The target is a Replication protein A OB domain-containing protein from Brassica, possibly just one domain of it.

Target sequence: MNITNDTVFADSDLTDDSSFLSLASYNEILDGSVDTKCLIDIIGQAIDIGEVQIIQVHNEDRKRILFRLRDNSGNSLACCLWGRYAEKIEHHREKHVGEDIVCLLRLAKISEFGGEVQITNAFDASLLDLNPTMAEALDFKEKLKNMDLPLAGNEQNDPKKDLLKVADD

Starting nanobody, numbered sequentially along the chain: QVQLVESGGGLVQSGDSLRLSCTASGRAISRYMPGWYRQAPGKRRELVADIMFDGMLAYADSVKGRFTISRDNTKDTVYLQMNSLKPEDTAVYYCNAFDMRTMQHYWGKGTQVTVSS

The predicted pose of the binder on its target:
Amino acid sequence: MNITNDTVFADSDLTDDSSFLSLASYNEILDGSVDTKCLIDIIGQAIDIGEVQIIQVHNEDRKRILFRLRDNSGNSLACCLWGRYAEKIEHHREKHVGEDIVCLLRLAKISEFGGEVQITNAFDASLLDLNPTMAEALDFKEKLKNMDLPLAGNEQNDPKKDLLKVADD
Amino acid sequence: QVQLVESGGGLVQSGDSLRLSCTASGRAISRYMPGWYRQAPGKRRELVADIMFDGMLAYADSVKGRFTISRDNTKDTVYLQMNSLKPEDTAVYYCNAFDMRTMQHYWGKGTQVTVSS
Repeated sequence: MNITNDTVFADSDLTDDSSFLSLASYNEILDGSVDTKCLIDIIGQAIDIGEVQIIQVHNEDRKRILFRLRDNSGNSLACCLWGRYAEKIEHHREKHVGEDIVCLLRLAKISEFGGEVQITNAFDASLLDLNPTMAEALDFKEKLKNMDLPLAGNEQNDPKKDLLKVADD
Repeated sequence: QVQLVESGGGLVQSGDSLRLSCTASGRAISRYMPGWYRQAPGKRRELVADIMFDGMLAYADSVKGRFTISRDNTKDTVYLQMNSLKPEDTAVYYCNAFDMRTMQHYWGKGTQVTVSS
């Protein structure tokens, strides 16, 4: 089943002029206000992007990438993507070295454990779009440029800098 | 901040077993995603195993079927049982605690494992 949101919803005809997806709020996810049994749509800048790891889970090889998604207010959420989604992040970084990555992840799963949350793909149902060009993503990118936060932080994790380091603090 | 102390490393023969332990202090290990990494001379530090956010166990392909990660939250301790050791397992093994809220890694000092032919 392909999940494509082409439907225009009539109940939005009286709302504020916010032509947007129903994007999840980072603050509501962080404070536990969001029903974690529901899939969400989320947009953010991918930061602190780790390397793709090929690991065994339940005796099956799986690709995993860990990173954070950051909103326009500086809130961030842990994110773990699997399989073809991890590959997509990796390939994008290879083709667009040093460029910021804005992720739109639709039908994402919120996992909650011990009061902590992590965003993941929902098996193969999720839709990942990197640096999308629709109006909502361009607005996000514009707001990101106006923030007083560093934008040049999407470098690969570089373990060579850890040759002499042991955990400090 | 969490502090991590590894133990159990040493010199062994190919085919032997070792059990590594890592004790956390300062913060409870249950707050973190715990794991083991290793670094051989001239190589990058690599993931060996971790206990993922939802409790699932993940292993590097190179150790599949031979190593087992586990934890005991009541003792704030994470274990790595290493069976059927090979010379290529020779490395400094580092305990790691991953803070899911910040994506920050906290590291132990490491313990040497050397496997001779």

Every structure and outcome here is a computed prediction, and nothing has been measured.

## Step 1: Y59P

The binder's Tyr59, in CDR2, shares a backbone-to-backbone hydrogen bond with target Gln56. Is Y59P an upgrade over the starting design, our first baseline?

Prediction: No, it is a large downgrade. The variant has no reliable placement on the target. Proline lacks an amide hydrogen and restricts the backbone, so it probably disrupts the pairing with Gln56. The baseline stays.

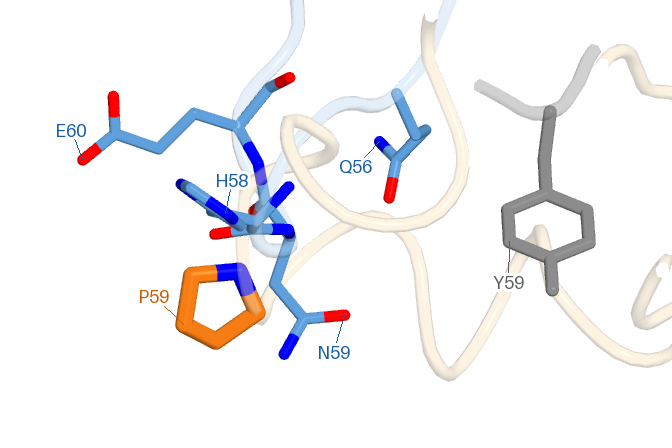
Y59P overlaid on the baseline pose, with the old side chain gray, the new one orange, and target Gln56, His58, Asn59 and Glu60 blue. Each close-up shows one of several predicted models, with close polar atoms joined by dashes; the text goes by what most predictions agree on, which may be fewer bonds.

## Step 2: D50Q, M56W, M100I

In CDR2, Asp50 forms a salt bridge with target Arg64, and Met56 rests against target Val57 and His58. Met100 in CDR3 grazes target Ala78. Are D50Q, M56W and M100I together a help, a hindrance or neither?

Prediction: A major hindrance, and all three are dropped. No convincing complex forms. Glutamine cannot preserve the salt bridge and tryptophan may crowd its neighbours, but their effects cannot be separated.

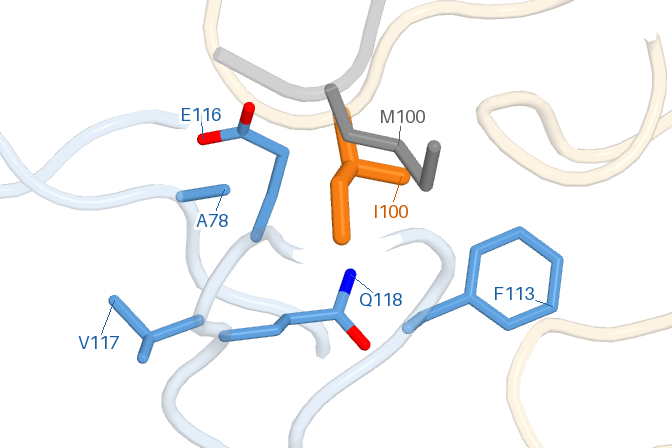
M100I with target Ala78, Phe113, Glu116 and Gln118.

## Step 3: A58K, Y59D

The binder's Ala58 sits against target Ile55, beside the backbone link from Tyr59 to target Gln56. Should A58K and Y59D go into affinity maturation?

Prediction: No, they seem to undermine binding severely. The binder's position becomes uncertain. A long, charged lysine may be a poor replacement for a methyl group facing isoleucine, though the aspartate could also contribute.

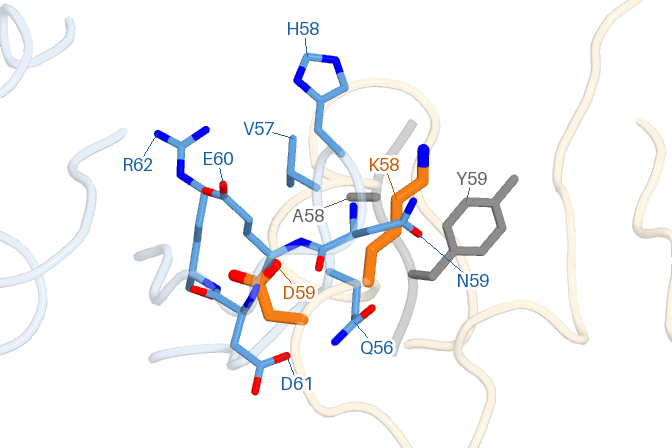
A58K and Y59D overlaid on the baseline pose, with target Gln56 through Arg62.

## Step 4: F53T

Phe53 in CDR2 lies across target Ser111, Glu112, Phe113, Glu116, Val117 and Gln118. Can F53T be regarded as beneficial for engaging the target?

Prediction: No, it is highly detrimental, and Phe53 stays. This swap alone leaves no dependable binding mode. Small, polar threonine probably cannot cover the strand surface that the aromatic ring spans.

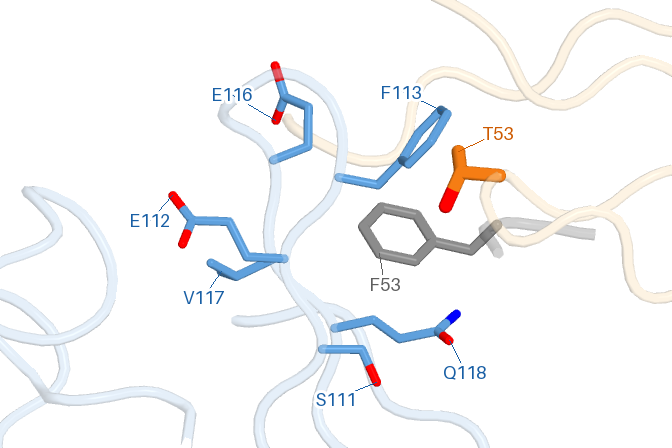
F53T overlaid on the baseline pose, with target Ser111 to Phe113 and Glu116 to Gln118.

## Step 5: A58Y, Y59L

The binder's Ala58 touches target Ile55, and its Tyr59 pairs with the backbone of target Gln56. If we make A58Y and Y59L, do we lose affinity?

Prediction: Yes, expected affinity falls sharply, and the pair is discarded. The new contacts cannot be assigned with confidence. A tyrosine at 58 may hold the two backbones apart, although leucine's share is unknown.

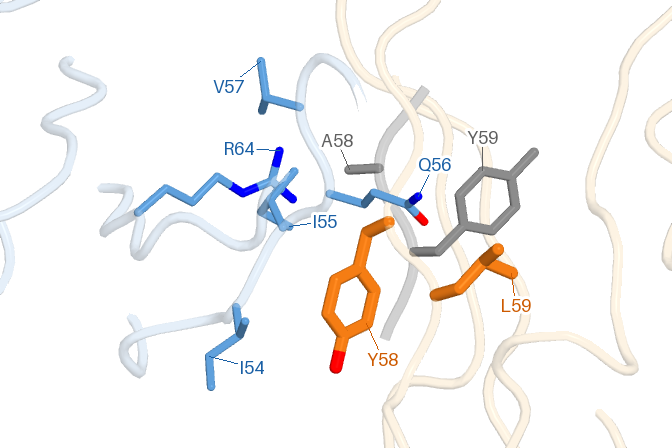
A58Y and Y59L with target Ile54 through Val57 and Arg64.

## Step 6: A58F

Here only the binder's Ala58, the small contact with target Ile55, changes. Is A58F an upgrade over the baseline?

Prediction: No, it is a steep downgrade, so alanine remains. The binder finds no clear seat on the target. Phenylalanine is nonpolar, like the isoleucine it would face, which suggests that the trouble is its size.

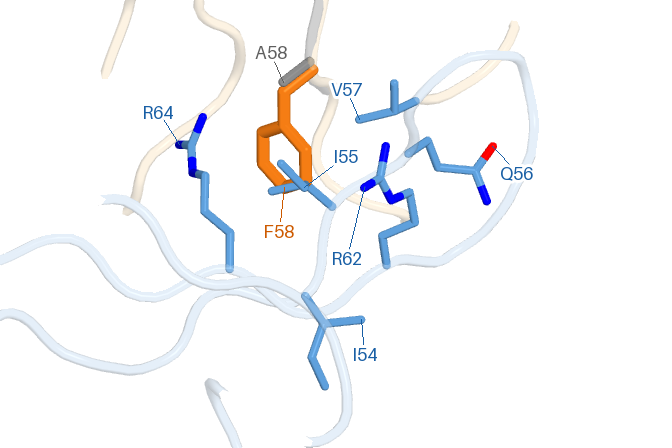
A58F overlaid on the baseline pose, with target Ile55, Val57, Arg62 and Arg64.

## Step 7: L57K, A58S, H105N

On the binder, Leu57 brushes target Gln56 and Val57, Ala58 meets target Ile55, and His105 in CDR3 has no lasting target contact. What is the verdict on L57K, A58S and H105N: help, hindrance or neither?

Prediction: A serious hindrance, and none is kept. The docking is unresolved. Putting a hydroxyl against Ile55 is a plausible cost, but the other swaps may matter too.

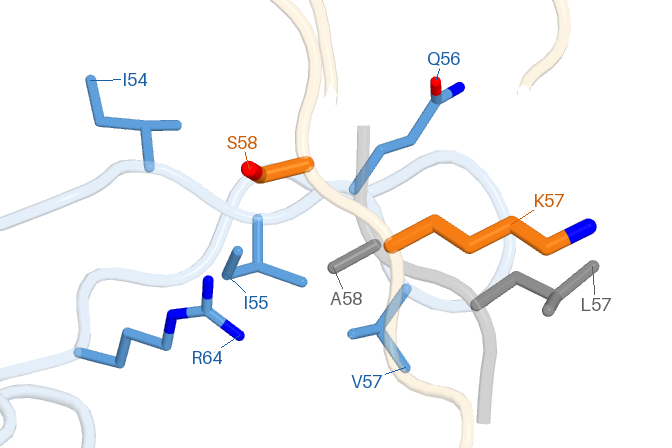
L57K and A58S with target Ile55, Gln56, Val57 and Arg64.

## Step 8: M56D

The binder's Met56 leans on target Val57 and His58. Should M56D go into affinity maturation?

Prediction: Yes, it seems to boost binding. Asp56 stays against His58 and adds a hydrogen bond to it. Elsewhere, binder Met52 gains contact with target Val57, and binder Asp54 with target Phe113. A carboxylate can accept a hydrogen bond from histidine much more readily than methionine can, which likely explains part of the gain. M56D enters the baseline.

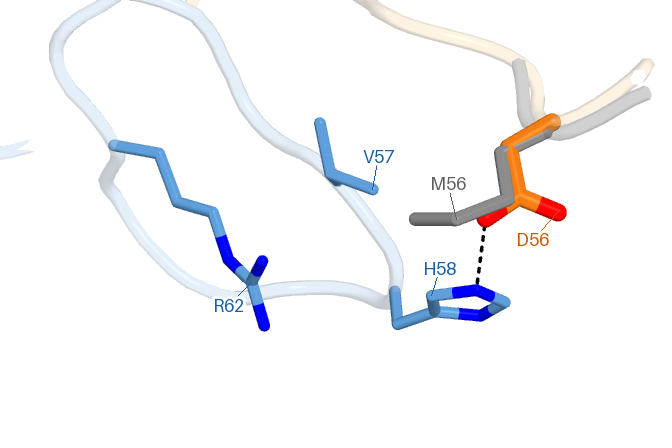
M56D with target Val57, His58 and Arg62.

## Step 9: L57E, M103W

The binder's Leu57 only skims target Gln56 and Val57, while Met103 in CDR3 lies against target Asp48, Leu66, Phe67 and Arg68. Can L57E with M103W be regarded as beneficial?

Prediction: Yes, the pair is beneficial, and both join the baseline. Trp103 keeps methionine's contacts, reaches target Ala78 and hydrogen-bonds to the backbone of Asp48. Glu57 remains peripheral. The gain comes even though binder Met100 and Arg101 lose their backbone hydrogen bonds to target Arg68. Tryptophan's broad ring and NH donor make it the likelier cause, though it is not tested alone.

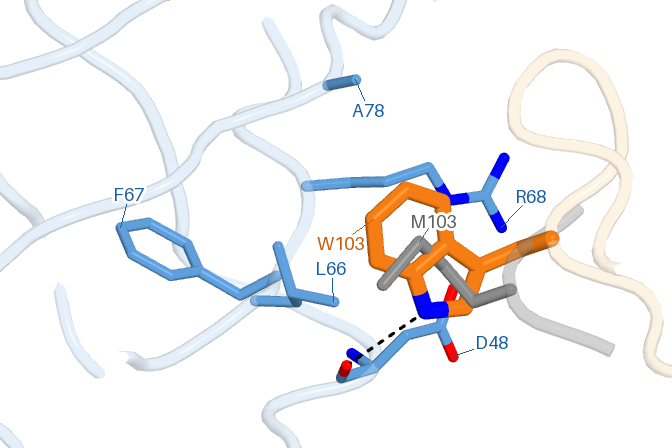
M103W with target Asp48, Leu66, Phe67, Arg68 and Ala78.

## Step 10: A58V, Y59R

The binder's Ala58 and Tyr59 still meet target Ile55 and Gln56, respectively. If we make A58V and Y59R, do we lose affinity?

Prediction: Yes, modelled affinity falls, and the baseline stands. Val58 still touches Ile55, while Arg59 keeps the backbone bond and adds another hydrogen bond to Gln56. However, the binder shifts. Its Lys64 gains a salt bridge with target Asp61, its Met52 leaves target Val57, and its own Asp61 loses a hydrogen bond to target Gln56. The rearrangement may cost more than the new bonds return.

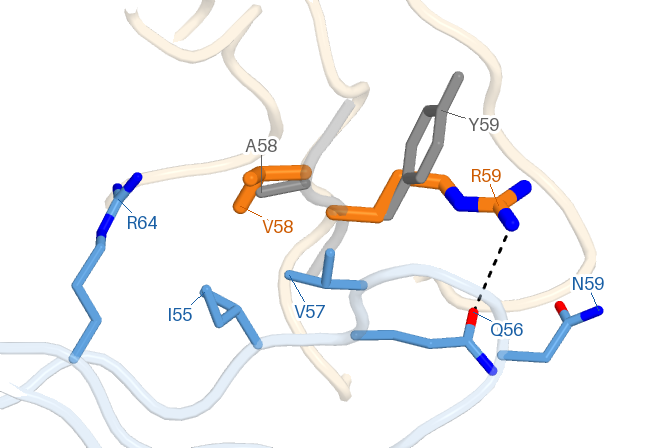
A58V and Y59R with target Ile55, Gln56, Val57 and Asn59.

## Step 11: D56E, W103M

The binder's Asp56 hydrogen-bonds to target His58. Its Trp103 bonds to the backbone of target Asp48 and covers the patch around target Leu66 and Ala78. Is D56E with W103M an upgrade over the baseline?

Prediction: No, it is a large downgrade, and neither is adopted. Glu56 retains the His58 interactions. Met103 gives up the Asp48 hydrogen bond and the Ala78 contact, although binder Met100 regains its backbone bond to target Arg68. Losing tryptophan is the more visible explanation, but the longer acid at 56 may carry its own cost.

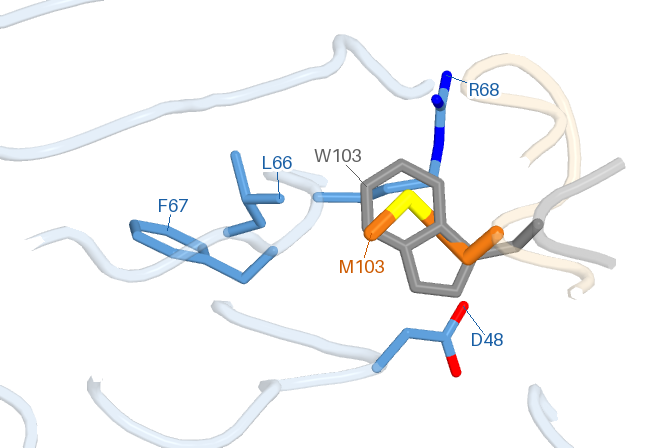
W103M, with the earlier binder overlaid on the new pose, beside target Asp48, Leu66, Phe67 and Arg68.

## Step 12: D50S, E57G, A58D

In CDR2, Asp50 pairs with target Arg64, Glu57 lightly contacts target Gln56 and Val57, and Ala58 faces target Ile55. Do D50S, E57G and A58D help, hinder or do neither?

Prediction: They hinder greatly and are set aside. No trustworthy arrangement emerges. Possible causes include the missing salt bridge, a backbone loosened by glycine, and a charge pressed against nonpolar Ile55.

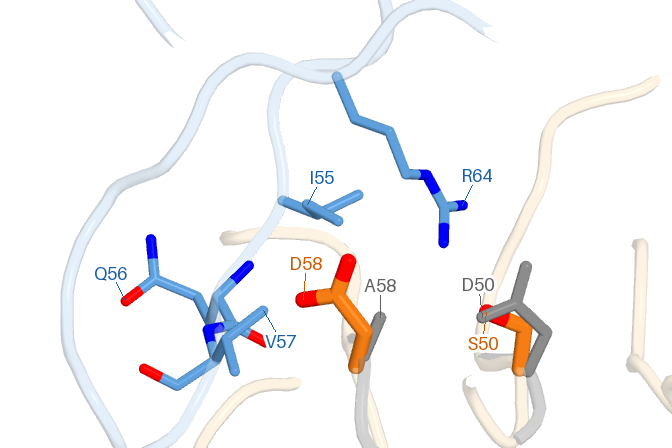
D50S and A58D overlaid on the baseline pose, with target Ile55, Gln56, Val57 and Arg64.

## Step 13: F53M, T102R, W103Y

On the binder, Phe53 covers the strands around target Phe113, Thr102 just reaches target Arg68, and Trp103 spans the patch between target Asp48 and Ala78. Should F53M, T102R and W103Y go into affinity maturation?

Prediction: No, they seem to weaken binding drastically. The complex is too uncertain to read. Both aromatic contacts are altered at once, and Arg102 may also be repelled by target Arg68.

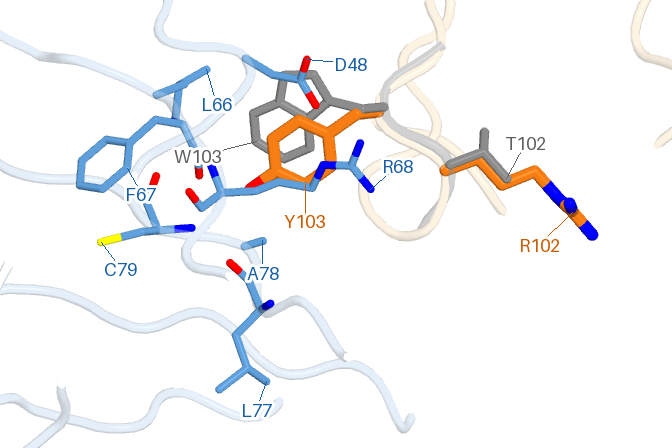
T102R and W103Y overlaid on the baseline pose, with target Asp48, Leu66, Arg68 and Ala78.

## Step 14: D56N, R101N, W103Y

The binder's Asp56 bonds to target His58, its Arg101 forms a salt bridge with target Glu116, and its Trp103 bonds to the backbone of target Asp48. Can D56N, R101N and W103Y be considered beneficial?

Prediction: No, they are strongly detrimental, and the baseline is unchanged. The variant has no well-defined orientation. Two interacting charges disappear, and tyrosine may not reproduce the reach or bonding geometry of tryptophan.

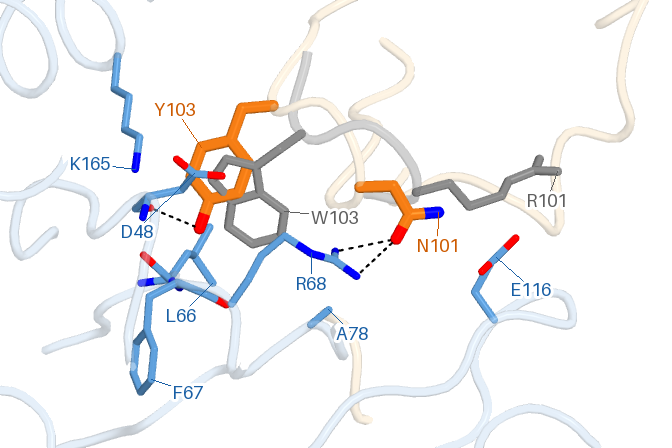
R101N and W103Y with target Asp48, Arg68, Ala78 and Glu116.

## Step 15: D54W, Y59T, W103I

On the binder, Asp54 touches target Phe113, Tyr59 pairs with target Gln56, and Trp103 covers the site around target Leu66. If we make D54W, Y59T and W103I, do we lose affinity?

Prediction: Yes, computed affinity drops steeply, and none is carried forward. There is no credible bound structure to inspect. Isoleucine lacks tryptophan's flat face and side-chain donor, and the added bulk at 54 may crowd Phe113.

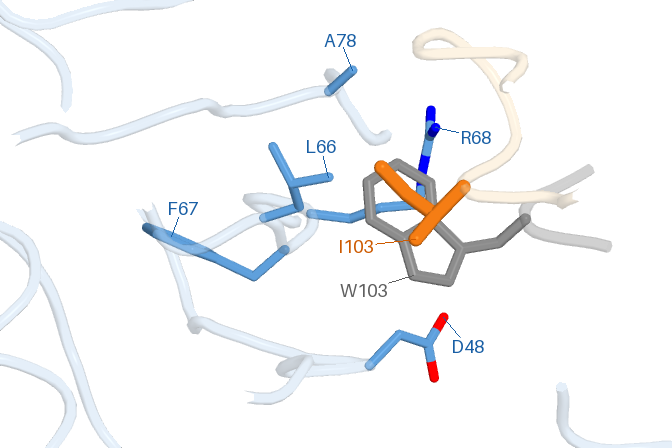
W103I with target Asp48, Leu66, Phe67, Arg68 and Ala78.

## Step 16: F53Y, Y59Q, W103R

The binder's Phe53 lies by target Phe113, its Tyr59 bonds to target Gln56, and its Trp103 contacts a patch that includes target Arg68. Are F53Y, Y59Q and W103R together an upgrade?

Prediction: No, they are a severe downgrade and are left out. Where the variant would sit is unclear. Arginine at 103 may suffer beside Arg68, but the result cannot show whether the other two swaps are tolerated.

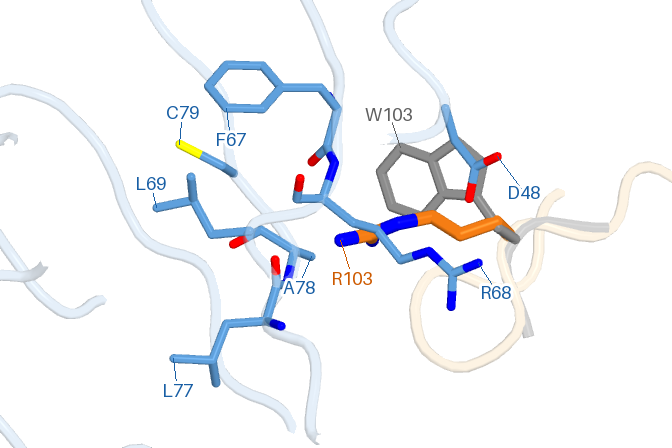
W103R overlaid on the baseline pose, with target Asp48, Phe67, Arg68 and Ala78.

## Step 17: D54N, Y59V, R101K

On the binder, Asp54 touches target Phe113, Tyr59 pairs with the backbone of target Gln56, and Arg101 forms a salt bridge with target Glu116. Are D54N, Y59V and R101K a help, a hindrance or neither?

Prediction: A help, and all three are kept. Each new residue preserves its predecessor's contacts, while the binder settles differently. Its Leu47 reaches target Gln53, its Asp56 touches target Val57, and its Asp61 trades a hydrogen bond to target Gln56 for a backbone pairing with target Ile54. Valine's preference for extended strands might encourage that pairing, but the contacts do not reveal which swap is responsible.

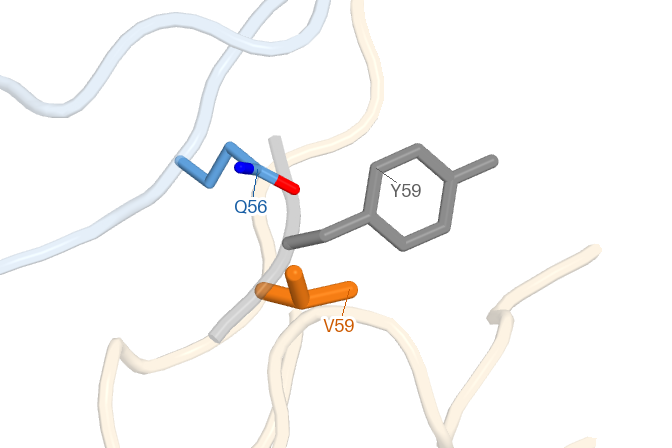
Y59V with target Gln56.

## The resulting design

The best design carries D54N, M56D, L57E, Y59V, R101K and M103W. It is predicted to bind far better than the starting nanobody, with a confidently modelled interface.

Final sequence: QVQLVESGGGLVQSGDSLRLSCTASGRAISRYMPGWYRQAPGKRRELVADIMFNGDEAVADSVKGRFTISRDNTKDTVYLQMNSLKPEDTAVYYCNAFDMKTWQHYWGKGTQVTVSS

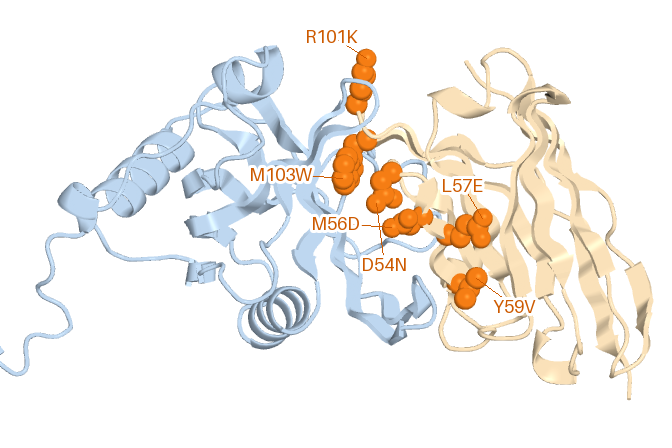
The whole final complex, with the target pale blue, the binder pale orange and side chains that differ from the start as orange spheres.

## What this target wants

The predictions favor a CDR2 that fits closely along target Ile54 to His58. Single swaps give the clearest guidance: aspartate at binder position 56 to bond with target His58, a small alanine at 58 against target Ile55, and phenylalanine at 53 by target Phe113. Binder position 59 works through its backbone, and both tyrosine and valine can serve.

Combined swaps suggest three further preferences in the binder: tryptophan at 103 for the patch around target Leu66 and Ala78, aspartate at 50 facing target Arg64, and a positive residue at 101 facing target Glu116. The framework also takes part in the final model, with binder Arg44 and Lys64 forming salt bridges to target Glu51 and Asp61, respectively.

The predictions argue against proline at binder position 59, bulk at 58 and a small polar residue at 53. Every combination that replaces the binder's Asp50, Ala58 or Trp103 also fares worse, so the favored designs keep all three.